Tuning a nanobody against a DUF493 family protein

The target is a DUF493 family protein from Crocinitomicaceae, or possibly one domain of it.

Target sequence: MDDRFEKLRELLENLNYPSVYMYKFIVKQDPNKVAEIKKCFNESAEITTKPSKNGNYISVSVKEMMLNSEAIIERYKAVGQIDNVITL

Starting nanobody: QVKLEESGGGLVQAGGSLRLSCAASGRISSISLRGWFRQTPGKERELVAAINLNLDIMHYADSVKGRFTISRDNAKSTVYLQMNSLKPEDTAVYYCAAYDWLEEDTYWGPGTQVTVSS

The two are predicted to dock like this:
């Protein structure tokens, strides 16, 4: 019952591994939040930020080579521990 | 293309309740986030509530925590915003939103007016 990632697993089963996966998050403009997100990923991950035109938000995109679907889920769990990060 | 249609807005007295609905149609298989934003004249749109459909993680603005609840009905491709204990400062146009992670684009509904009178 407590597998709230079931839909995501179904989507991830359609990928070939290893695969470059893109994560996207939204945070308010706070460089500390971007740094907290970065710590959840391998140092080789490519991180790109874009500020919002109409607000105080930053879109944070992370590309990382992922070995399997469970590794992707662990990344979402890790970022999910950070307050005030909206996961896309 | 994704089409969003809000319903359930209107005029209500302070302390009252409203339930907003947002039905999605079209190519929705890659929509990862559904939510509600609100806007008053002269201000930017602000997040009210959002739900990540893949992770079942919910986000709420501090000003609505404990009063508003976002929920979903996957069979109807519909998300709801239950708004309880409404205050005059909740008066705004409420927009539903859907983020498509594959297209990296956000779709917006046309908006529905919520007016809370004292």
């Amino acid at each position: 019952m407590d597998d709230r990632f079931e839909k995501l697993r179904e989507l991830l089963e359609n990928l070939n591994y290893p695969s470059v996966y893109m994560y996207k998050f939204i945070v308010k403009q706070d460089p500390n939040k971007v740094a907290e997100i970065k710590k959840c990923f391998n140092e080789s991950a490519e991180i790109t930020t874009k500020p919002s035109k109409n607000g105080n938000y930053i879109s944070v995109s992370v590309k990382e080579m992922m070995l399997n679907s469970e590794a992707i889920i662990e990344r979402y769990k890790a970022v999910g521990q950070i307050d005030n990060v909206i996961t896309l | 293309q994704v089409k969003l249609e809000e319903s359930g807005g209107g005029l209500v007295q302070a302390g009252g309740s409203l339930r907003l609905s947002c039905a999605a149609s079209g190519r929705i298989s890659s929509i990862s986030l559904r939510g509600w934003f609100r806007q008053t004249p002269g201000k930017e749109r602000e997040l009210v509530a959002a739900i990540n459909l893949n992770l079942d993680i919910m986000h709420y603005a501090d000003s609505v925590k404990g009063r508003f609840t976002i929920s979903r009905d996957n069979a109807k491709s519909t998300v709801y915003l239950q708004m309880n204990s409404l205050k005059p400062e909740d008066t705004a146009v409420y927009y539903c939103a859907a983020y498509d992670w594959l297209e990296e684009d956000t779709y917006w509904g046309p908006g529905t007016q919520v007016t809370v009178s004292s």

Residues are numbered sequentially along each chain, without antibody numbering. All structures and binding outcomes here are computer predictions, not measurements.

The starting nanobody gathers around the target's C-terminal tail. Binder L33, L47, H59 and Y99 rest against target I86 or L88, while binder N52 hydrogen-bonds to the backbone of target T87. Nearby, binder L55 meets target T87 and the helical residues F5, L8 and Y76. Binder E44 touches target N54, and binder E104 touches target K24.

Each trial mutates the parent sequence, meaning the best nanobody so far, and is judged against it.

Trial 1. What does I31V+L33E do in CDR1? Binder I31 has no lasting contact with the target, while L33 lies against target I86 and L88. Result: the pair ranks worse, and the model cannot place the binder reliably. A charge beside two hydrophobic side chains is the likely problem, though the mutations are not tested separately.

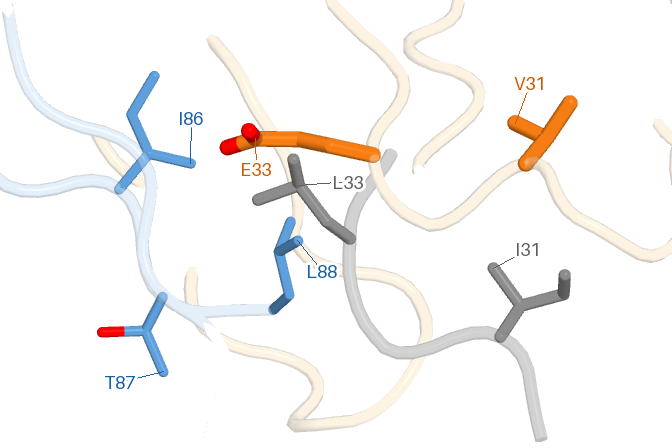
L33E and I31V near target I86, T87 and L88, with old side chains in gray, new ones in orange and target residues in blue. Only one of the repeated predictions is pictured each time, with dashes for its possible hydrogen bonds; the discussion ignores those that don't recur across predictions.

Trial 2. How does a positive charge, L33R, fare? It replaces the same leucine beside target I86 and L88. Result: the variant underperforms in silico, again without a dependable binding position. This suggests the site suits neither charge.

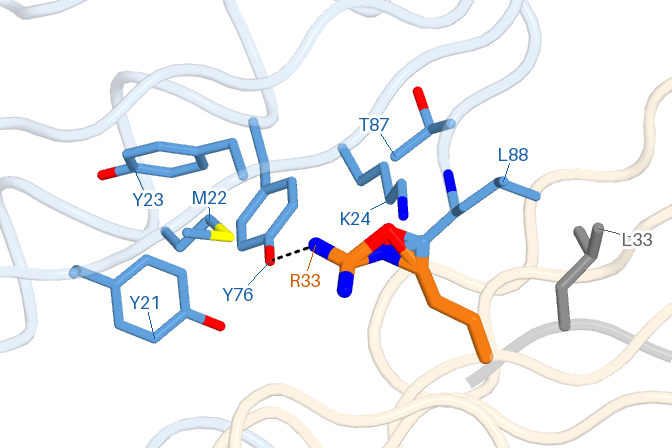
L33R with nearby target residues, including M22, K24, T87 and L88.

Trial 3. What comes of L53V+T106F? Binder L53 in CDR2 only grazes target K7, and T106 in CDR3 makes no consistent contact. Result: the pair ranks far better, and both mutations enter the parent sequence. V53 still grazes K7 and F106 has no regular partner yet, but the binder shifts. Its N52 bonds to the target's L88 backbone, I57 reaches target F5 and W101 reaches target M22, while L55 leaves F5. The repositioning may explain the gain, which cannot be credited to either mutation alone.

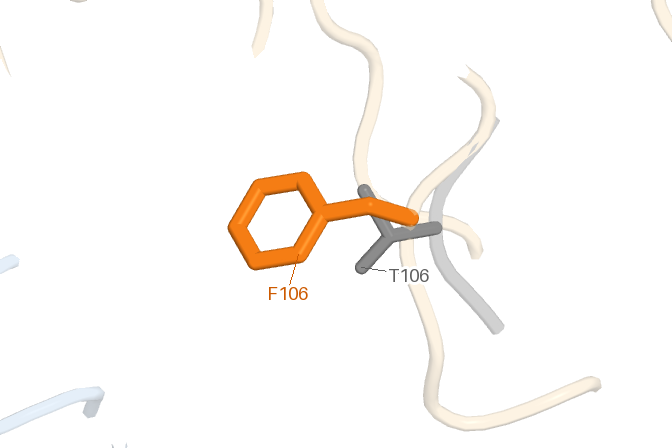
T106F with the two binders superimposed and no target residue close enough to draw.

Trial 4. What happens with L33F+E104I? Binder L33 still contacts target I86 and L88, and E104 in CDR3 now forms salt bridges with target K24 and K50. Result: this is predicted to be highly damaging, and no reliable complex emerges. Phenylalanine may crowd the tail, and isoleucine cannot pair with lysines. Either or both could be responsible.

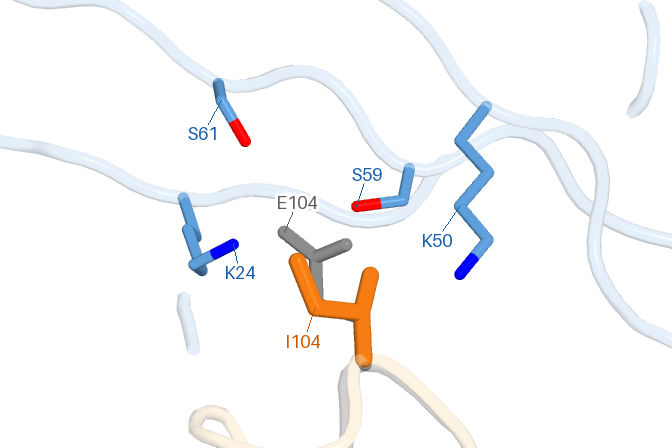
E104I in an overlay with target K24, K50, S59 and S61.

Trial 5. How does L55W play out in CDR2? The leucine currently touches target L8 and Y76. Result: the mutation is predicted to be advantageous and is carried forward. Tryptophan keeps those partners and adds target F5, K7, L11 and T87, so its broad ring probably fills a helical patch that leucine only partly covers. Binder I57 also reaches target R4, and Y99 reaches target I26, while N52 swaps its bond to L88 for simple contact.

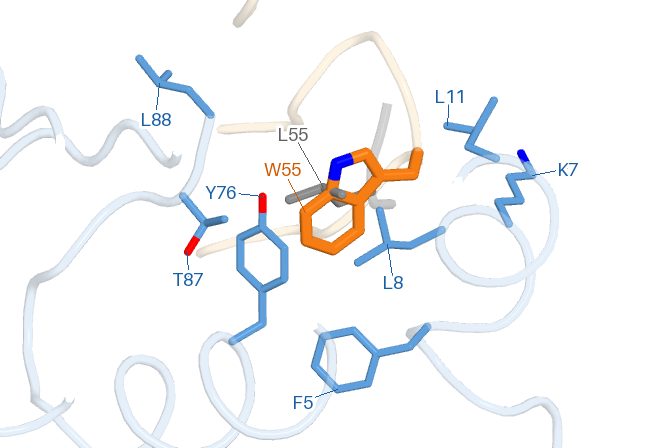
L55W among target F5, K7, L8, L11, Y76, T87 and L88.

Trial 6. What about W55Y+E104D? Binder W55 spans the helical patch, and E104 pairs with target K24 while leaning on K50. Result: by the model, this variant is less likely to bind. Y55 retains only target L8 and L11. D104 keeps the salt bridge and adds hydrogen bonds to target K50 and S59. Reduced coverage of the helices is a plausible cause, but the shorter acid may contribute.

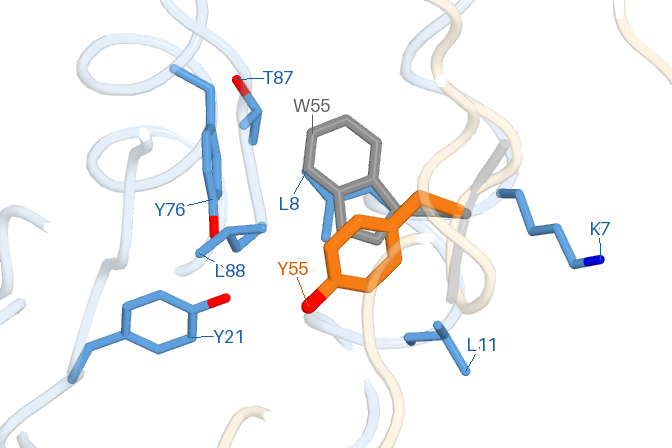
W55Y near target K7, L8, L11, Y76 and T87.

Trial 7. Where does S32T+D56L lead? Binder S32 in CDR1 brushes target L88, and D56 in CDR2 forms a salt bridge with target K7. Result: the pair ranks worse. T32 contacts L88 just as lightly, L56 finds no stable partner, and binder W55 loses target L11. The missing salt bridge may have steadied the neighboring tryptophan, although S32T could also matter.

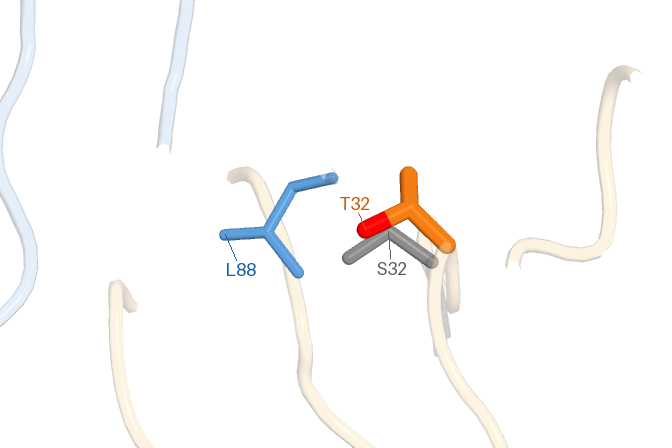
S32T beside target L88.

Trial 8. Does R34Q change anything? This CDR1 arginine has no persistent target contact. Result: the mutation is predicted to be tolerated, ranking about level, and the parent sequence stays. Glutamine is equally uninvolved, which probably explains the indifference, even though binder N52 regains its bond to the target's L88 backbone.

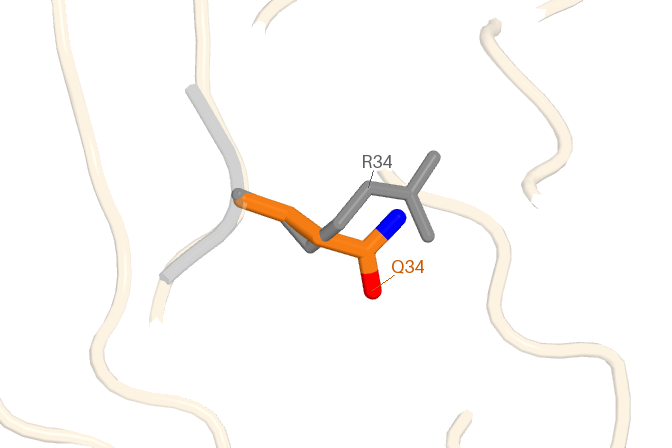
R34Q, with no target residue near enough to show.

Trial 9. What is the effect of reversing a charge with D56R? The aspartate pairs with target K7. Result: the reversal underperforms in silico. Arginine makes no lasting contact, and binder W55 again loses target L11. Both replacements at 56 remove the acid, supporting the idea that its salt bridge helps seat CDR2.

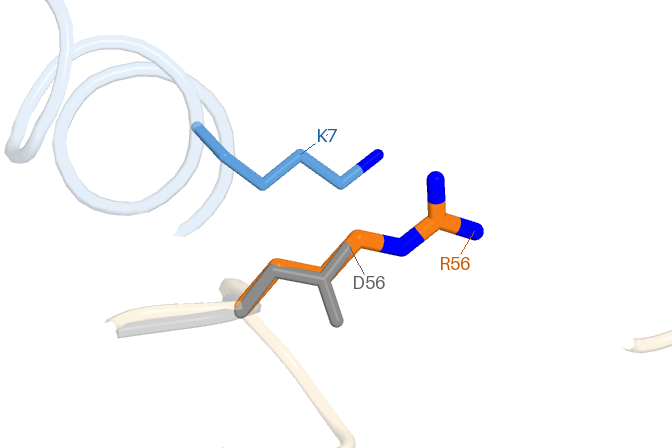
D56R beside target K7.

Trial 10. How does N52W fare in CDR2? The asparagine bonds to the backbone of target T87 and rests against L88. Result: the variant ranks far worse, and its placement on the target is uncertain. Tryptophan is probably too bulky to reproduce the small amide's bond to the tail.

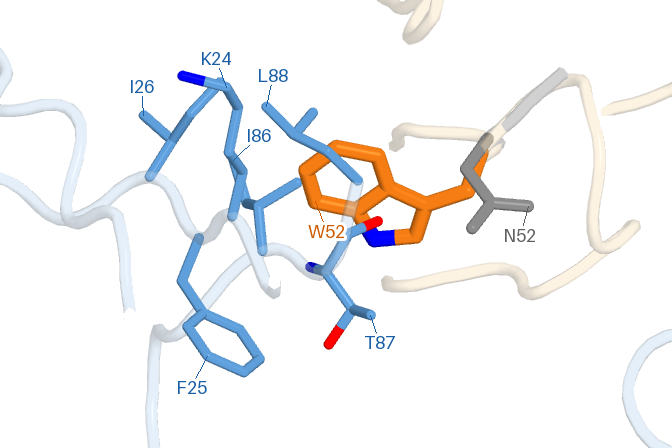
N52W in an overlay with nearby target residues, including I86, T87 and L88.

Trial 11. What does L33Y bring? It replaces the leucine touching target I86 and L88 with an aromatic ring. Result: by the model, binding is far less likely, with no trustworthy docked structure. Since charged and aromatic replacements all lose ground, the site seems to favor leucine's compact, nonpolar shape.

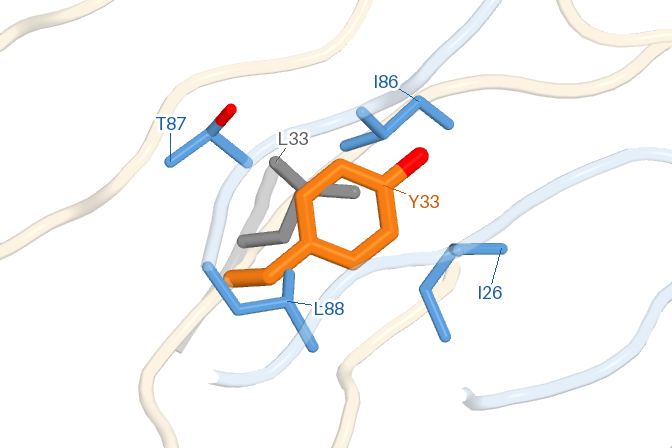
L33Y near target I26, I86, T87 and L88.

Trial 12. What follows from removing a hydroxyl with Y99F? This CDR3 tyrosine contacts target I26 and L88 and hydrogen-bonds to target S59. Result: the variant outperforms in silico and becomes the parent sequence. F99 keeps both hydrophobic contacts and gives up the bond, while binder E104 gains one to target S61. The hydroxyl may cost more to bury than its bond repays.

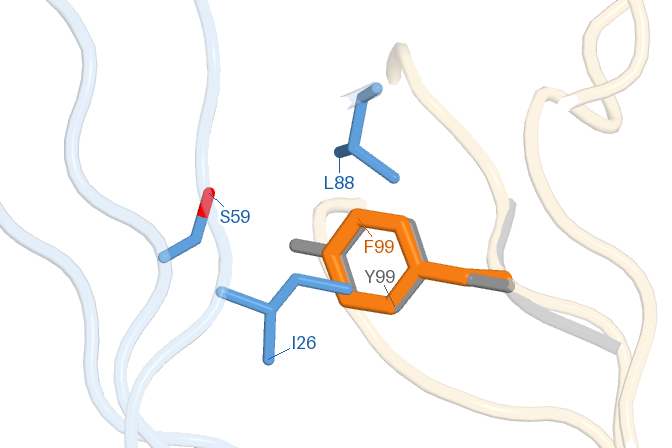
Y99F with target I26, S59 and L88.

Trial 13. What does N52V do? Binder N52 still holds the target's T87 backbone and touches L88. Result: the mutation is predicted to be damaging. Valine keeps the L88 contact but has no polar side chain for T87. Binder L47 also loses target I86, and W55 loses target K7 and T87. New bonds elsewhere apparently do not compensate.

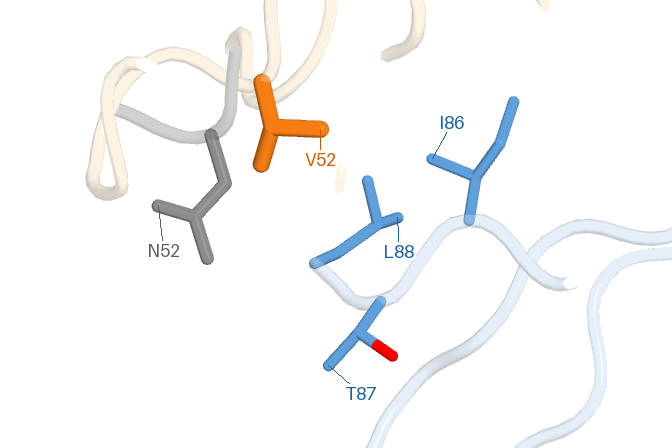
N52V beside target I86, T87 and L88.

Trial 14. What about N52Q+D105Q? This lengthens the amide that bonds to target T87 and replaces binder D105, which touches target S52 and bonds to the K53 backbone. Result: the pair ranks worse. Q105 preserves those contacts and adds a bond to the target's P51 backbone. Q52 loses the T87 bond, and binder H59 loses its bond to target V85. A looser hold on the tail is the likelier cause, though neither mutation is isolated.

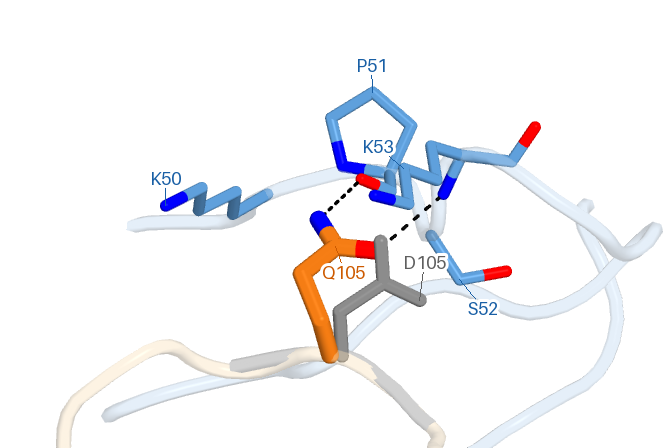
D105Q beside target K50, P51, S52 and K53.

Trial 15. How does N52L compare? Leucine is close in size to the asparagine that engages target T87 and L88. Result: the variant underperforms by a wide margin in silico. L52 touches target I86 instead, binder H59 loses target V85 and I86, and W55 loses target K7. Similar size evidently does not replace the hydrogen bond.

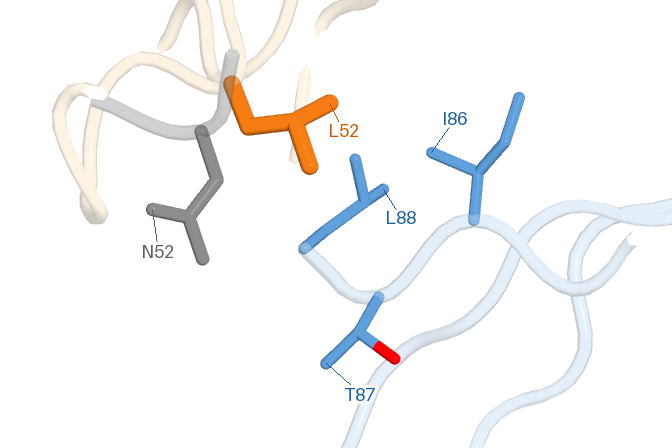
N52L near target I86, T87 and L88.

Trial 16. What happens with S32L+E104D? Binder S32 skims target L88, while E104 pairs with target K24, touches K50 and S59, and bonds to S61. Result: the model rates binding as less likely. L32 contacts L88 more fully, but binder W101 loses it. D104 keeps the salt bridge and bonds to K50 and S59 instead of S61. Competition around L88 or the acid's shorter reach could be responsible.

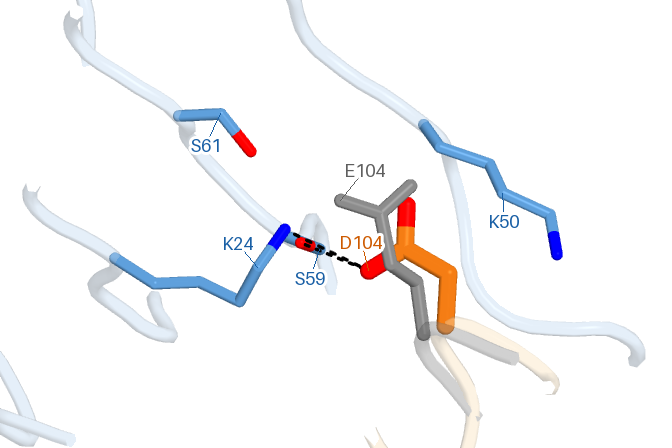
E104D with target K24, K50, S59 and S61.

Trial 17. What does adding a hydroxyl with F106Y do? This CDR3 phenylalanine now sits against target I26 and Y57. Result: the variant ranks far worse. Tyrosine keeps I26 but loses Y57, and binder I57 loses target R4. The hydroxyl may be hard to accommodate, though these contact changes do not fully explain so large a drop.

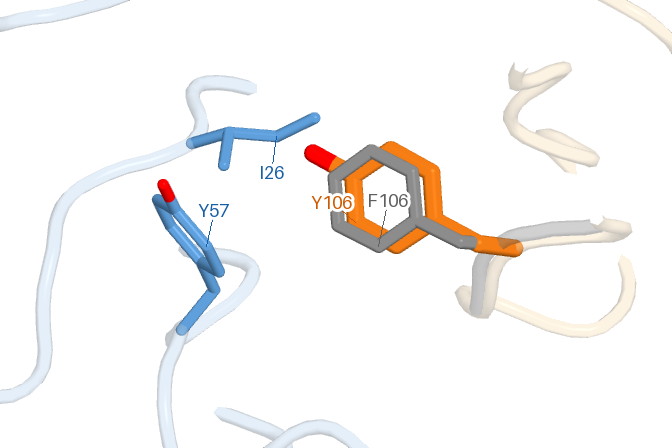
F106Y near target I26 and Y57.

The best design overall comes from trial 12. It carries L53V+L55W+Y99F+T106F and ranks far better than the start, with a confidently predicted interface.

Final nanobody: QVKLEESGGGLVQAGGSLRLSCAASGRISSISLRGWFRQTPGKERELVAAINVNWDIMHYADSVKGRFTISRDNAKSTVYLQMNSLKPEDTAVYYCAAFDWLEEDFYWGPGTQVTVSS

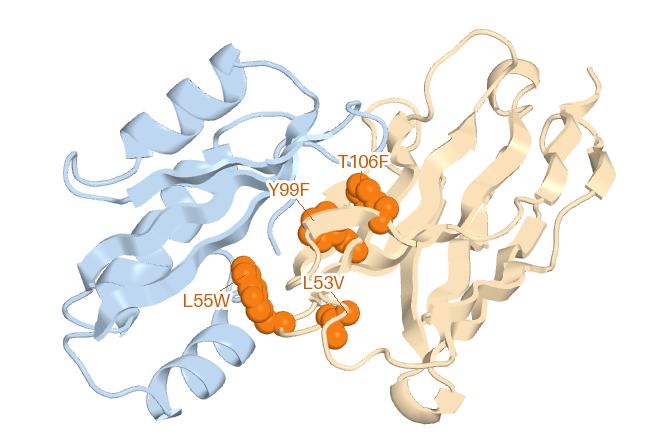
The final complex, with the target in pale blue, the binder in pale orange and the mutated side chains as orange spheres.

So what does this target want? The predictions favor a close fit around its tail. That means leucine at binder 33 against target I86 and L88, and asparagine at binder 52 for the T87 backbone, supported by binder L47 and H59. On the target's helices, they favor tryptophan at binder 55, with aspartate at 56 to meet target K7.

Around target I26, the model prefers phenylalanine to tyrosine at both binder 99 and 106. Binder W101 covers target M22, K24 and L88, and glutamate at 104 suits target K24 and S61, although that position is only tested alongside other mutations. The predictions argue against charges or rings at binder 33, replacing the amide at 52 with something longer or hydrophobic, removing the acid at 56, and adding hydroxyls to those two phenylalanines.